# Designing a 72-residue minibinder against Prophage PssSM-02

Target, Prophage PssSM-02 from the Pseudomonas aeruginosa group (possibly one domain of it): MKATDASEFLQSLNAGVFAQQLGKALSDVAAGCVEYGKQGQVTVTFKLKQIAQSHQVNVTHTLDFVEPTKRGKRREDTTLDTPLYVTPDGLQLFLENPTSQLFQKSDTPVLARS

Starting binder: SSIEIEMTRDEAKKFLSRATKNYKRLEKESGNEALKKLRRQYQQVIYQVKRVLKENPGDEIIKLVFGLGDDQ

A model of the two together, with the target as the first chain:
């Protein structure tokens, strides 16, 4: 299995919204650090769990940040799920060939892409 | 309980285009509950971006607010 393309992986989460949210959090926290001379923090957590007996994993992604402010700190977190396929090319939003990923005999593909 | 991001009008249009391309590919798939939830997530994001672009035609900087859809 090839290493997952991290840039593509991040863009696959929450329809691309996660990557934008992360960028905003980094900028806001960094600005707070400079403005107030205090440490901030941005934490990303990915929890992966197989979906049933499939070749999909559910990626639970959490963005947690602590932004310095004049009075102290502002803390926020968000958690969402995105299913991805485990492929030879790493974690992917889609299968390239859904028929090749299925063992079941069928005239039509039965395995849906994520 | 919301995600707020800002981008230029041009960036919002590019974001919408990419999300729409992925949604059209997802729409063609039948699938399990996880895929249905994923399709709904794309649909909600696309709807929100389209709505904000339409409602703010003169704005160069677009503010997008997305709800957290983690339960439904």
């Amino acid at each position: 299995m090839k290493a997952t393309d991290a840039s593509e992986f991040l863009q696959s989460l929450n329809a691309g919204v996660f990557a934008q949210q992360l960028g905003k959090a980094l900028s806001d926290v960094a600005a707070g650090c400079v403005e107030y001379g205090k440490q901030g923090q941005v934490t990303v957590t990915f929890k992966l769990k197989q979906i049933a007996q499939s070749h999909q994993v559910n990626v639970t992604h959490t963005l947690d940040f602590v932004e310095p402010t004049k009075r102290g700190k502002r803390r926020e977190d968000t958690t969402l799920d995105t299913p991805l396929y485990v492929t030879p090319d790493g974690l992917q939003l889609f299968l390239e060939n859904p028929t090749s990923q299925l063992f079941q005999k069928s005239d039509t593909p039965v395995l849906a892409r994520s | 309980s919301s995600i707020e991001i800002e981008m230029t009008r041009d960036e919002a249009k590019k974001f919408l285009s990419r999300a729409t391309k992925n949604y059209k590919r997802l729409e063609k798939e039948s699938g399990n509950e996880a895929l249905k939830k994923l399709r709904r997530q794309y649909q909600q994001v696309i709807y929100q971006v389209k709505r904000v672009l339409k409602e703010n035609p003169g704005d160069e900087i677009i503010k997008l607010v997305f709800g957290l859809g983690d339960d439904q």

The target site mixes greasy and polar ground. One helix offers V17, Q20, Q21 and K24, and the loop before it offers N14, A15 and G16. Nearby lie E8, Q11 and S12, a strand surface with Q56, T78, L80, P83 and Y85, and a loop running from L93 to E96.

In the starting model, binder strand residues I3, I5 and M7 lie along the V17–K24 helix, joined by F15 from the binder's first helix. N22, R25 and L26, further along that helix, meet F94. The second helix places A34 and L38 on P83, Q41 on N14, and Y42 and V45 on A15. F66 touches V17, and L68 covers T78 and L80.

Every structure and binding effect here is a computational prediction; nothing was measured in the laboratory. Each trial is compared with the template, the best design so far.

## Trial 1: E4W, Q41M, Y42S

E4, on the first strand, only grazes target K24. On the second helix, Q41 hydrogen-bonds to N14 and Y42 lies against A15. Following these mutations, the binder is predicted to bind the target much less tightly, so the template stays. The model finds no reliable placement, leaving no contacts to read. Swapping aromatic Y42 for small, polar serine may contribute, but the three changes cannot be separated.

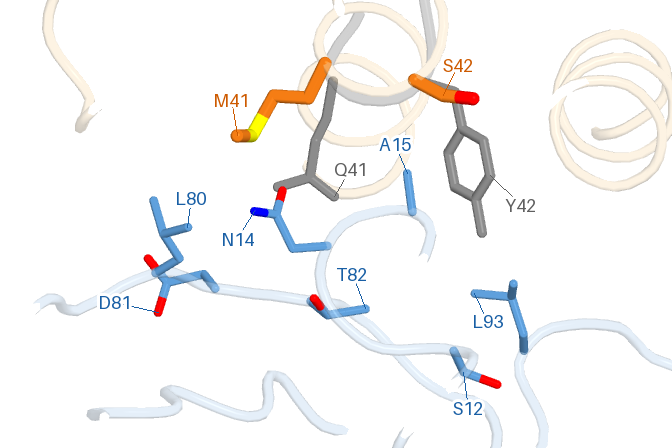
Close-up of Q41M and Y42S, with the old side chains gray, the new ones orange and target residues including N14, A15 and L93 blue. In every panel, a dashed line is a polar contact in that particular model; the description keeps to bonds found in a majority of the models.

## Trial 2: E4K, E29I, Y42L

E4 and Y42 change again, this time to lysine and leucine. E29, in the loop between the helices, has no steady contact with the target. For this target, the combination is predicted to be strongly unfavorable, and the template is kept. Again the complex is not confidently placed. K4 would bring positive charge near target K24, a possible source of repulsion, though the trial does not isolate it.

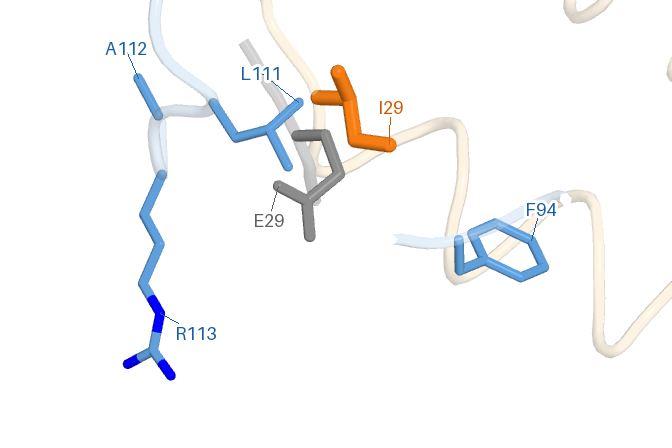
Close-up of E29I, with target residues F94, L111, A112 and R113.

## Trial 3: I3V, I5M, S30Q

I3 touches V17 and Q21, while I5 reaches Q20, Q21 and K24. S30, in the loop, touches nothing steadily. Incorporating the three mutations is predicted to reduce affinity, and the template stands. V3 keeps only Q21 and M5 only Q20, Q30 makes no steady contact, and Q41 no longer packs against N14. Valine's smaller side chain probably covers less of the helix, but I5M may matter as well.

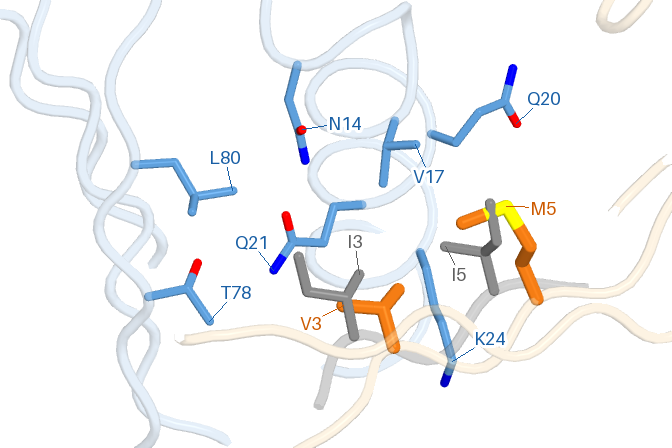
Close-up of I3V and I5M, with target residues including V17, Q20, Q21 and K24.

## Trial 4: N22R, L35Q

N22, on the first helix, lies against L93 and F94. L35, at the start of the second, makes only slight contact with Q56 and Y85. Following N22R and L35Q, the binder is predicted to bind more tightly, and both mutations enter the template. R22 keeps L93 and F94, forms a salt bridge with E8, and hydrogen-bonds to the backbone of Q11. Q35 hydrogen-bonds to Q56. Arginine's positive charge suits acidic E8, a likely part of the gain, though Q35 may share in it.

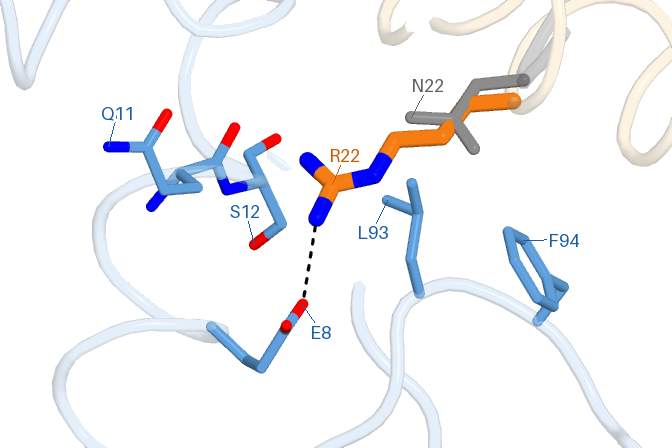
Close-up of N22R, with target residues E8, Q11, S12, L93 and F94.

## Trial 5: V45L

V45, on the second helix, fits against A15 and V17. For this target, V45L alone is predicted to be strongly unfavorable; the template keeps valine. L45 still meets A15 and V17, and F15 and R18 gain contacts with A15 and Q11. However, I3 loses V17 and R22 loses its packing on Q11. The larger leucine may crowd its neighbors, although the contacts alone do not account for so large a drop.

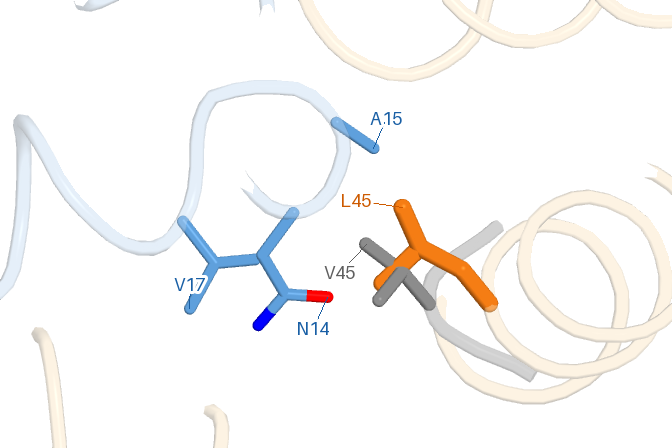
Close-up of V45L, with target residues N14, A15 and V17.

## Trial 6: L38P

L38, on the second helix, rests against P83 and L93. Incorporating L38P is predicted to reduce affinity, so leucine remains. P38 still touches both residues, and new hydrogen bonds appear from R22 to S12 and from N32 to Y85. Meanwhile, I3 and F15 lose V17, and R22 loses L93. Proline fits poorly within a helix, so a disturbed helix is a plausible cause.

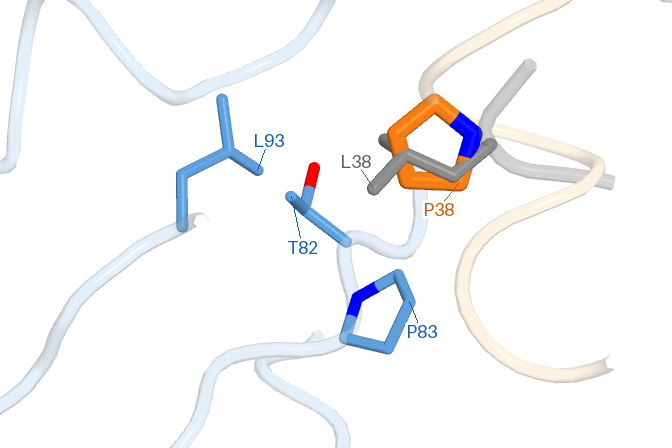
Close-up of L38P, with target residues T82, P83 and L93.

## Trial 7: F15N, R22I, Q41V

F15 covers G16, V17 and Q20; R22 holds its salt bridge with E8; Q41 hydrogen-bonds to N14. Following this triple change, the binder is predicted to bind less tightly, and none of it is carried forward. N15 only brushes Q11. I22 keeps L93 and F94 but loses E8 and Q11, while V41 packs on N14 without the hydrogen bond. E29 gains F94, and Q35 loses its hydrogen bond to Q56. Losing aromatic bulk and a charge pair together probably hurts, but their shares are unknown.

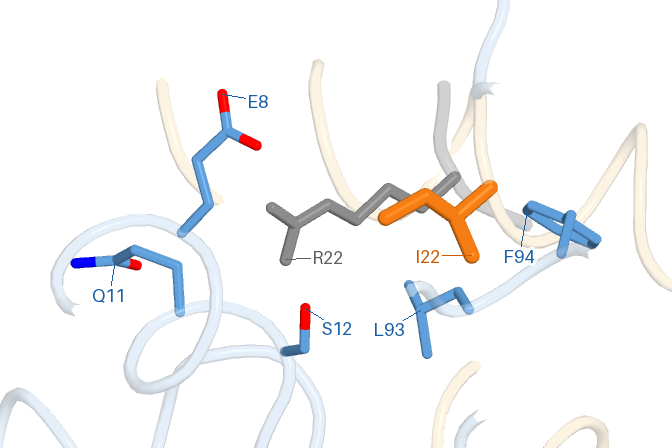
Close-up of R22I, with target residues E8, Q11, S12, L93 and F94.

## Trial 8: E29K

In the current template, loop residue E29 hydrogen-bonds to Y85. For this target, E29K is predicted to have no real effect, and the template keeps glutamate. K29 makes no steady contact, N32 loses its hydrogen bond to Q56, and L68 loses L80. The Y85 bond therefore seems to contribute little in the model.

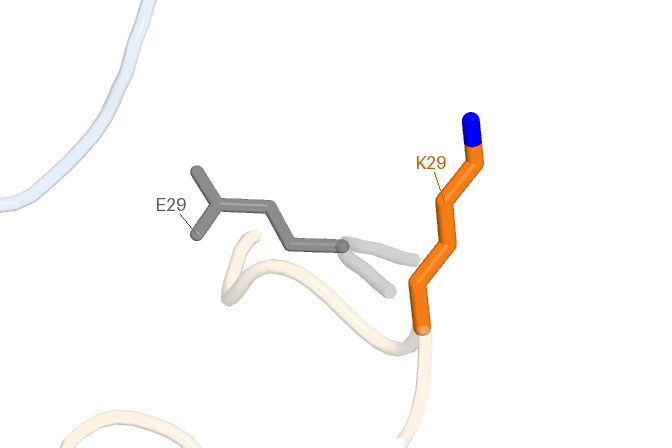
Close-up of E29K, with the old binder laid onto the new pose and no target residue near enough to be drawn.

## Trial 9: D70P

D70 sits in the tail after the second strand, without steady target contact. Incorporating D70P is not predicted to alter affinity, and the template is unchanged. P70 also makes no steady contact, which fits the flat result.

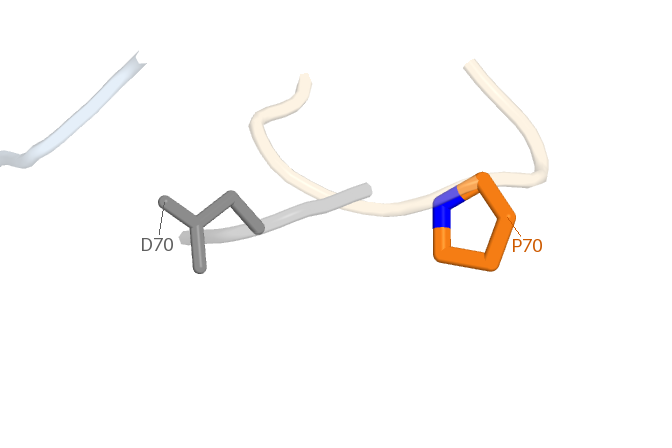
Close-up of D70P, with the old binder laid onto the new pose and no target residue near enough to be drawn.

## Trial 10: D70E

The same tail position now receives glutamate, which keeps the negative charge on a longer side chain. Following D70E, the binder is predicted to bind about as tightly as the template, which again stays. E70 finds no steady partner either, so the extra length appears to gain nothing.

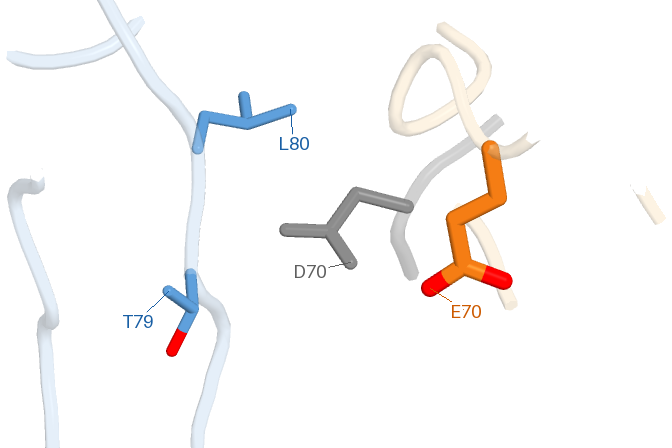
Close-up of D70E, with target residues T79 and L80.

## Trial 11: R25G, Y42G

R25, on the first helix, packs against F94 and forms a salt bridge with E96. Y42 hydrogen-bonds to the backbone of S12 and touches A15 and L93. For this target, the pair is predicted to be strongly unfavorable, and both original residues stay. The binder has no trustworthy placement in the model. Glycine has no side chain to replace either set of contacts, a likely factor, but the blame cannot be divided.

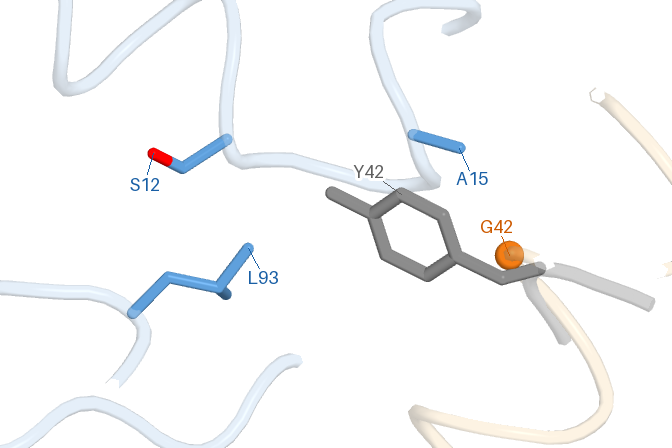
Close-up of Y42G, with target residues S12, A15 and L93.

## Trial 12: F15Y, Y42K, D71F

F15 covers G16, V17 and Q20, and Y42 keeps its contacts with S12, A15 and L93. D71, in the tail, has no steady contact. Incorporating these mutations is predicted to reduce affinity sharply, and the template is retained. No dependable pose emerges. Replacing aromatic Y42 with charged lysine may be costly beside A15 and L93, but F15Y and D71F remain possible contributors.

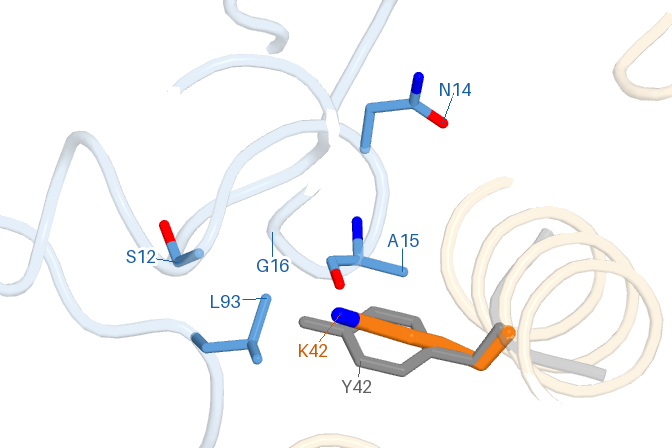
Close-up of Y42K, with the variant laid onto the earlier design's pose and target residues including S12, A15 and L93.

## Trial 13: R25K, L26P, E29D

R25 meets F94 and E96, its neighbor L26 packs on F94, and E29 hydrogen-bonds to Y85. Following the triple change, the binder is predicted to bind less tightly, so the template stands. K25 and P26 make no steady contact, and D29 just reaches Y85. Binder residues K24 and L38 pick up F94, while R22 loses L93. Proline within the first helix is a plausible culprit, though it was not tested alone.

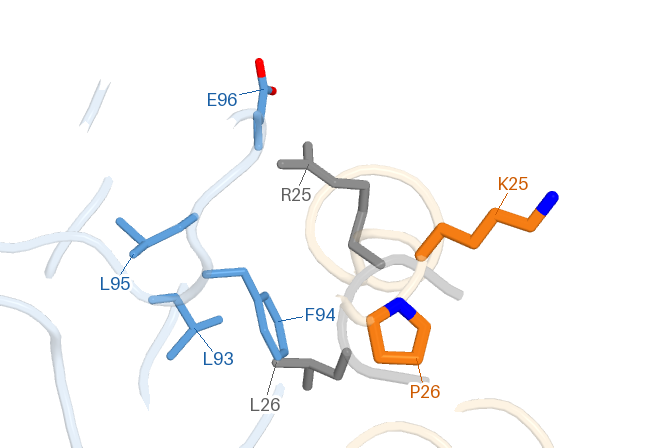
Close-up of R25K and L26P, with target residues L93, F94, L95 and E96.

## Trial 14: R22F, Y42R, D70V

R22 pairs with E8 and also contacts Q11, L93 and F94. Y42 touches S12, A15 and L93, while D70 remains without steady contact. For this target, the combination is predicted to be strongly unfavorable, and nothing is carried forward. The modelled complex is too uncertain to interpret. F22 cannot supply the positive charge that pairs with E8, which may be part of the problem; Y42R is another candidate.

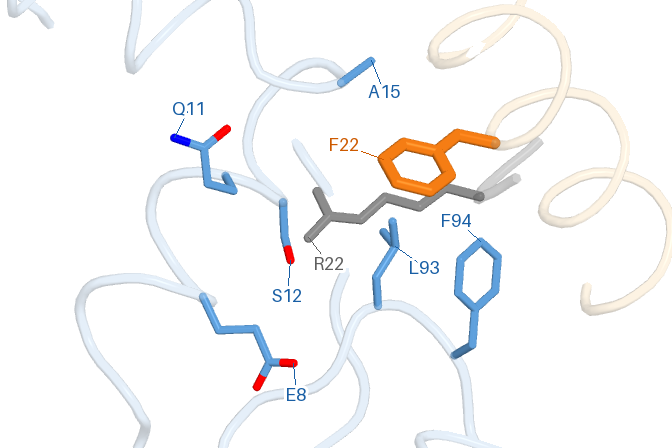
Close-up of R22F, with target residues including E8, Q11, L93 and F94.

## Trial 15: R25K, E29Q, Q41R

R25 contacts F94 and E96, E29 hydrogen-bonds to Y85, and Q41 both packs on and hydrogen-bonds to N14. Incorporating the three mutations is predicted to boost affinity, and all three join the template. K25 keeps F94 but not the E96 salt bridge. Q29 packs on F94 and hydrogen-bonds to the backbone of L95, and R41 keeps its hydrogen bond to N14. N32 loses its bond to Q56. The new contacts of neutral, polar Q29 may help, but no single mutation earns the credit.

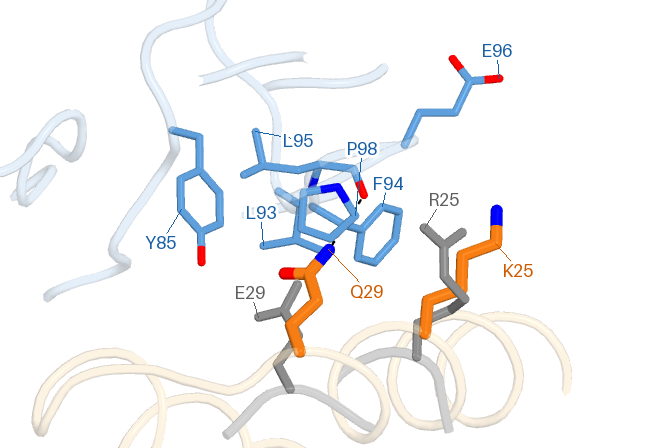
Close-up of E29Q and R25K, with target residues including Y85, F94, L95 and E96.

## Trial 16: F15R

F15 still covers G16, V17 and Q20. Following F15R alone, the binder is predicted to bind less tightly, and phenylalanine stays. R15 hydrogen-bonds to the backbone of G16 but loses the packing. I3 and V45 lose V17, and M7 loses Q20, despite new contacts from I3 to K24 and L68 to Q21. A charged side chain is probably a poor substitute for an aromatic one here.

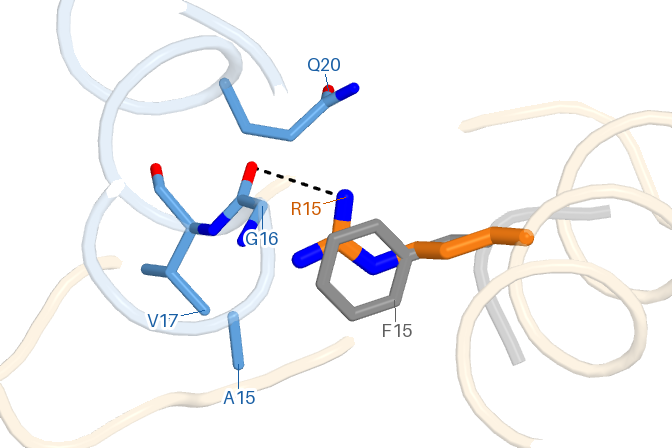
Close-up of F15R, with target residues A15, G16, V17 and Q20.

## Trial 17: I3L

I3, on the first strand, packs on V17 and Q21. For this target, I3L alone is predicted to be favorable, and leucine enters the template. L3 trades V17 for Q20 and K24 while keeping Q21, and L68 gains Q21. M7 loses Q20 and F15 loses V17. Leucine is as large and greasy as isoleucine, so its different shape may be what suits this stretch.

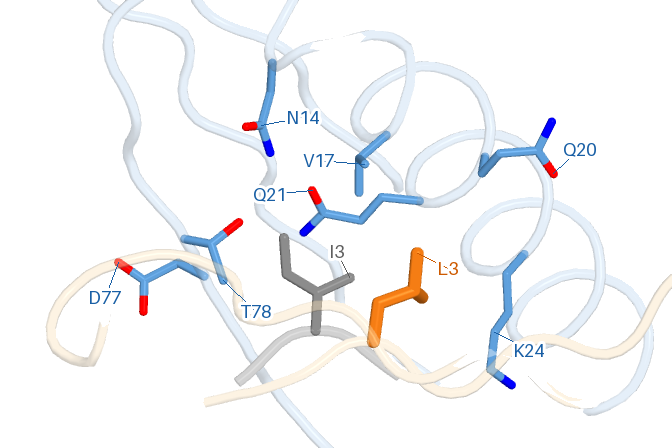
Close-up of I3L, with target residues including V17, Q20, Q21 and K24.

## Trial 18: L68F

L68, in the loop after the second strand, covers Q21 and T78. Incorporating L68F is predicted to reduce affinity sharply, so leucine stays. F68 touches L80 instead, and L3 loses Q20. The bulkier aromatic ring may not fit where leucine does.

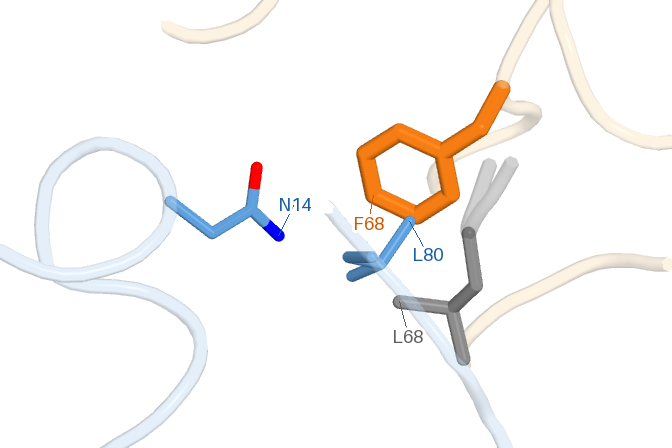
Close-up of L68F, with the old binder laid onto the new pose and target residues N14 and L80.

## Trial 19: F15T, L38F

F15 now covers G16 and Q20, and L38 packs on P83. Following F15T and L38F, the binder is predicted to bind much less tightly, and the template is retained. T15 keeps only G16, while F38 reaches T82, P83 and L93. I5, M7 and E11 gain helix contacts, but L3 loses Q20 and K24, and A34 loses P83. Threonine's smaller size may cost coverage, yet the mixed contacts do not fully explain the drop.

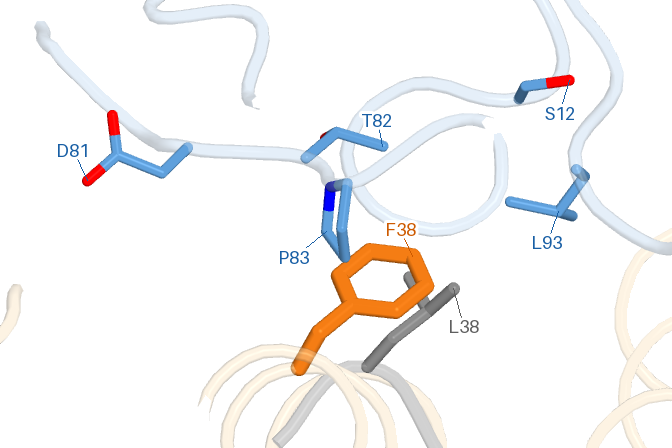
Close-up of L38F, with target residues including T82, P83 and L93.

## The final design

The overall best is the template from Trial 17. It carries I3L, N22R, R25K, E29Q, L35Q and Q41R, and is predicted to bind far better than the start. In its final model, K25 again forms the salt bridge with E96.

Final binder: SSLEIEMTRDEAKKFLSRATKRYKKLEKQSGNEAQKKLRRRYQQVIYQVKRVLKENPGDEIIKLVFGLGDDQ

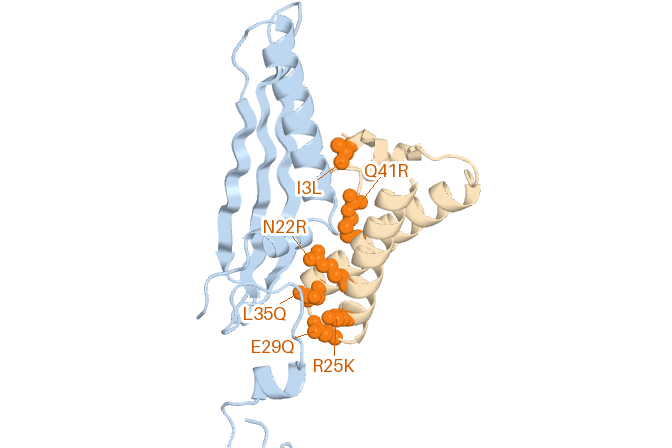
The whole final complex, with the target pale blue, the binder pale orange and the side chains that differ from the start shown as orange spheres.

## What this target wants from a binder

Along the V17–K24 helix, the predictions favor well-fitted greasy side chains. Position 3 prefers leucine to isoleucine, and the trial containing valine did worse. Position 15 favors phenylalanine: arginine alone weakened predicted binding, and asparagine, tyrosine and threonine appeared only in losing combinations. Size needs care, since V45L and L68F, each tested alone, were both strongly unfavorable.

Near E8 and Q11, arginine at position 22 looks valuable because it combines charge pairing with packing on L93. Its support comes from combined trials, including losses with isoleucine and phenylalanine. By N14, R41 belongs to a winning combination, as do K25 and Q29 around F94–E96. Q35 offers a polar partner for Q56. None of these four has been credited alone.

Y42 deserves caution. Serine, leucine, glycine, lysine and arginine there all accompanied large predicted losses, though always alongside other mutations. Keeping the tyrosine against A15 and L93 is the safer choice. L38 is best left as leucine: proline alone did worse, and phenylalanine was tested only beside F15T. Prolines inside the binding helices are best avoided. Position 70 offers little leverage, since proline and glutamate each left predicted affinity unchanged.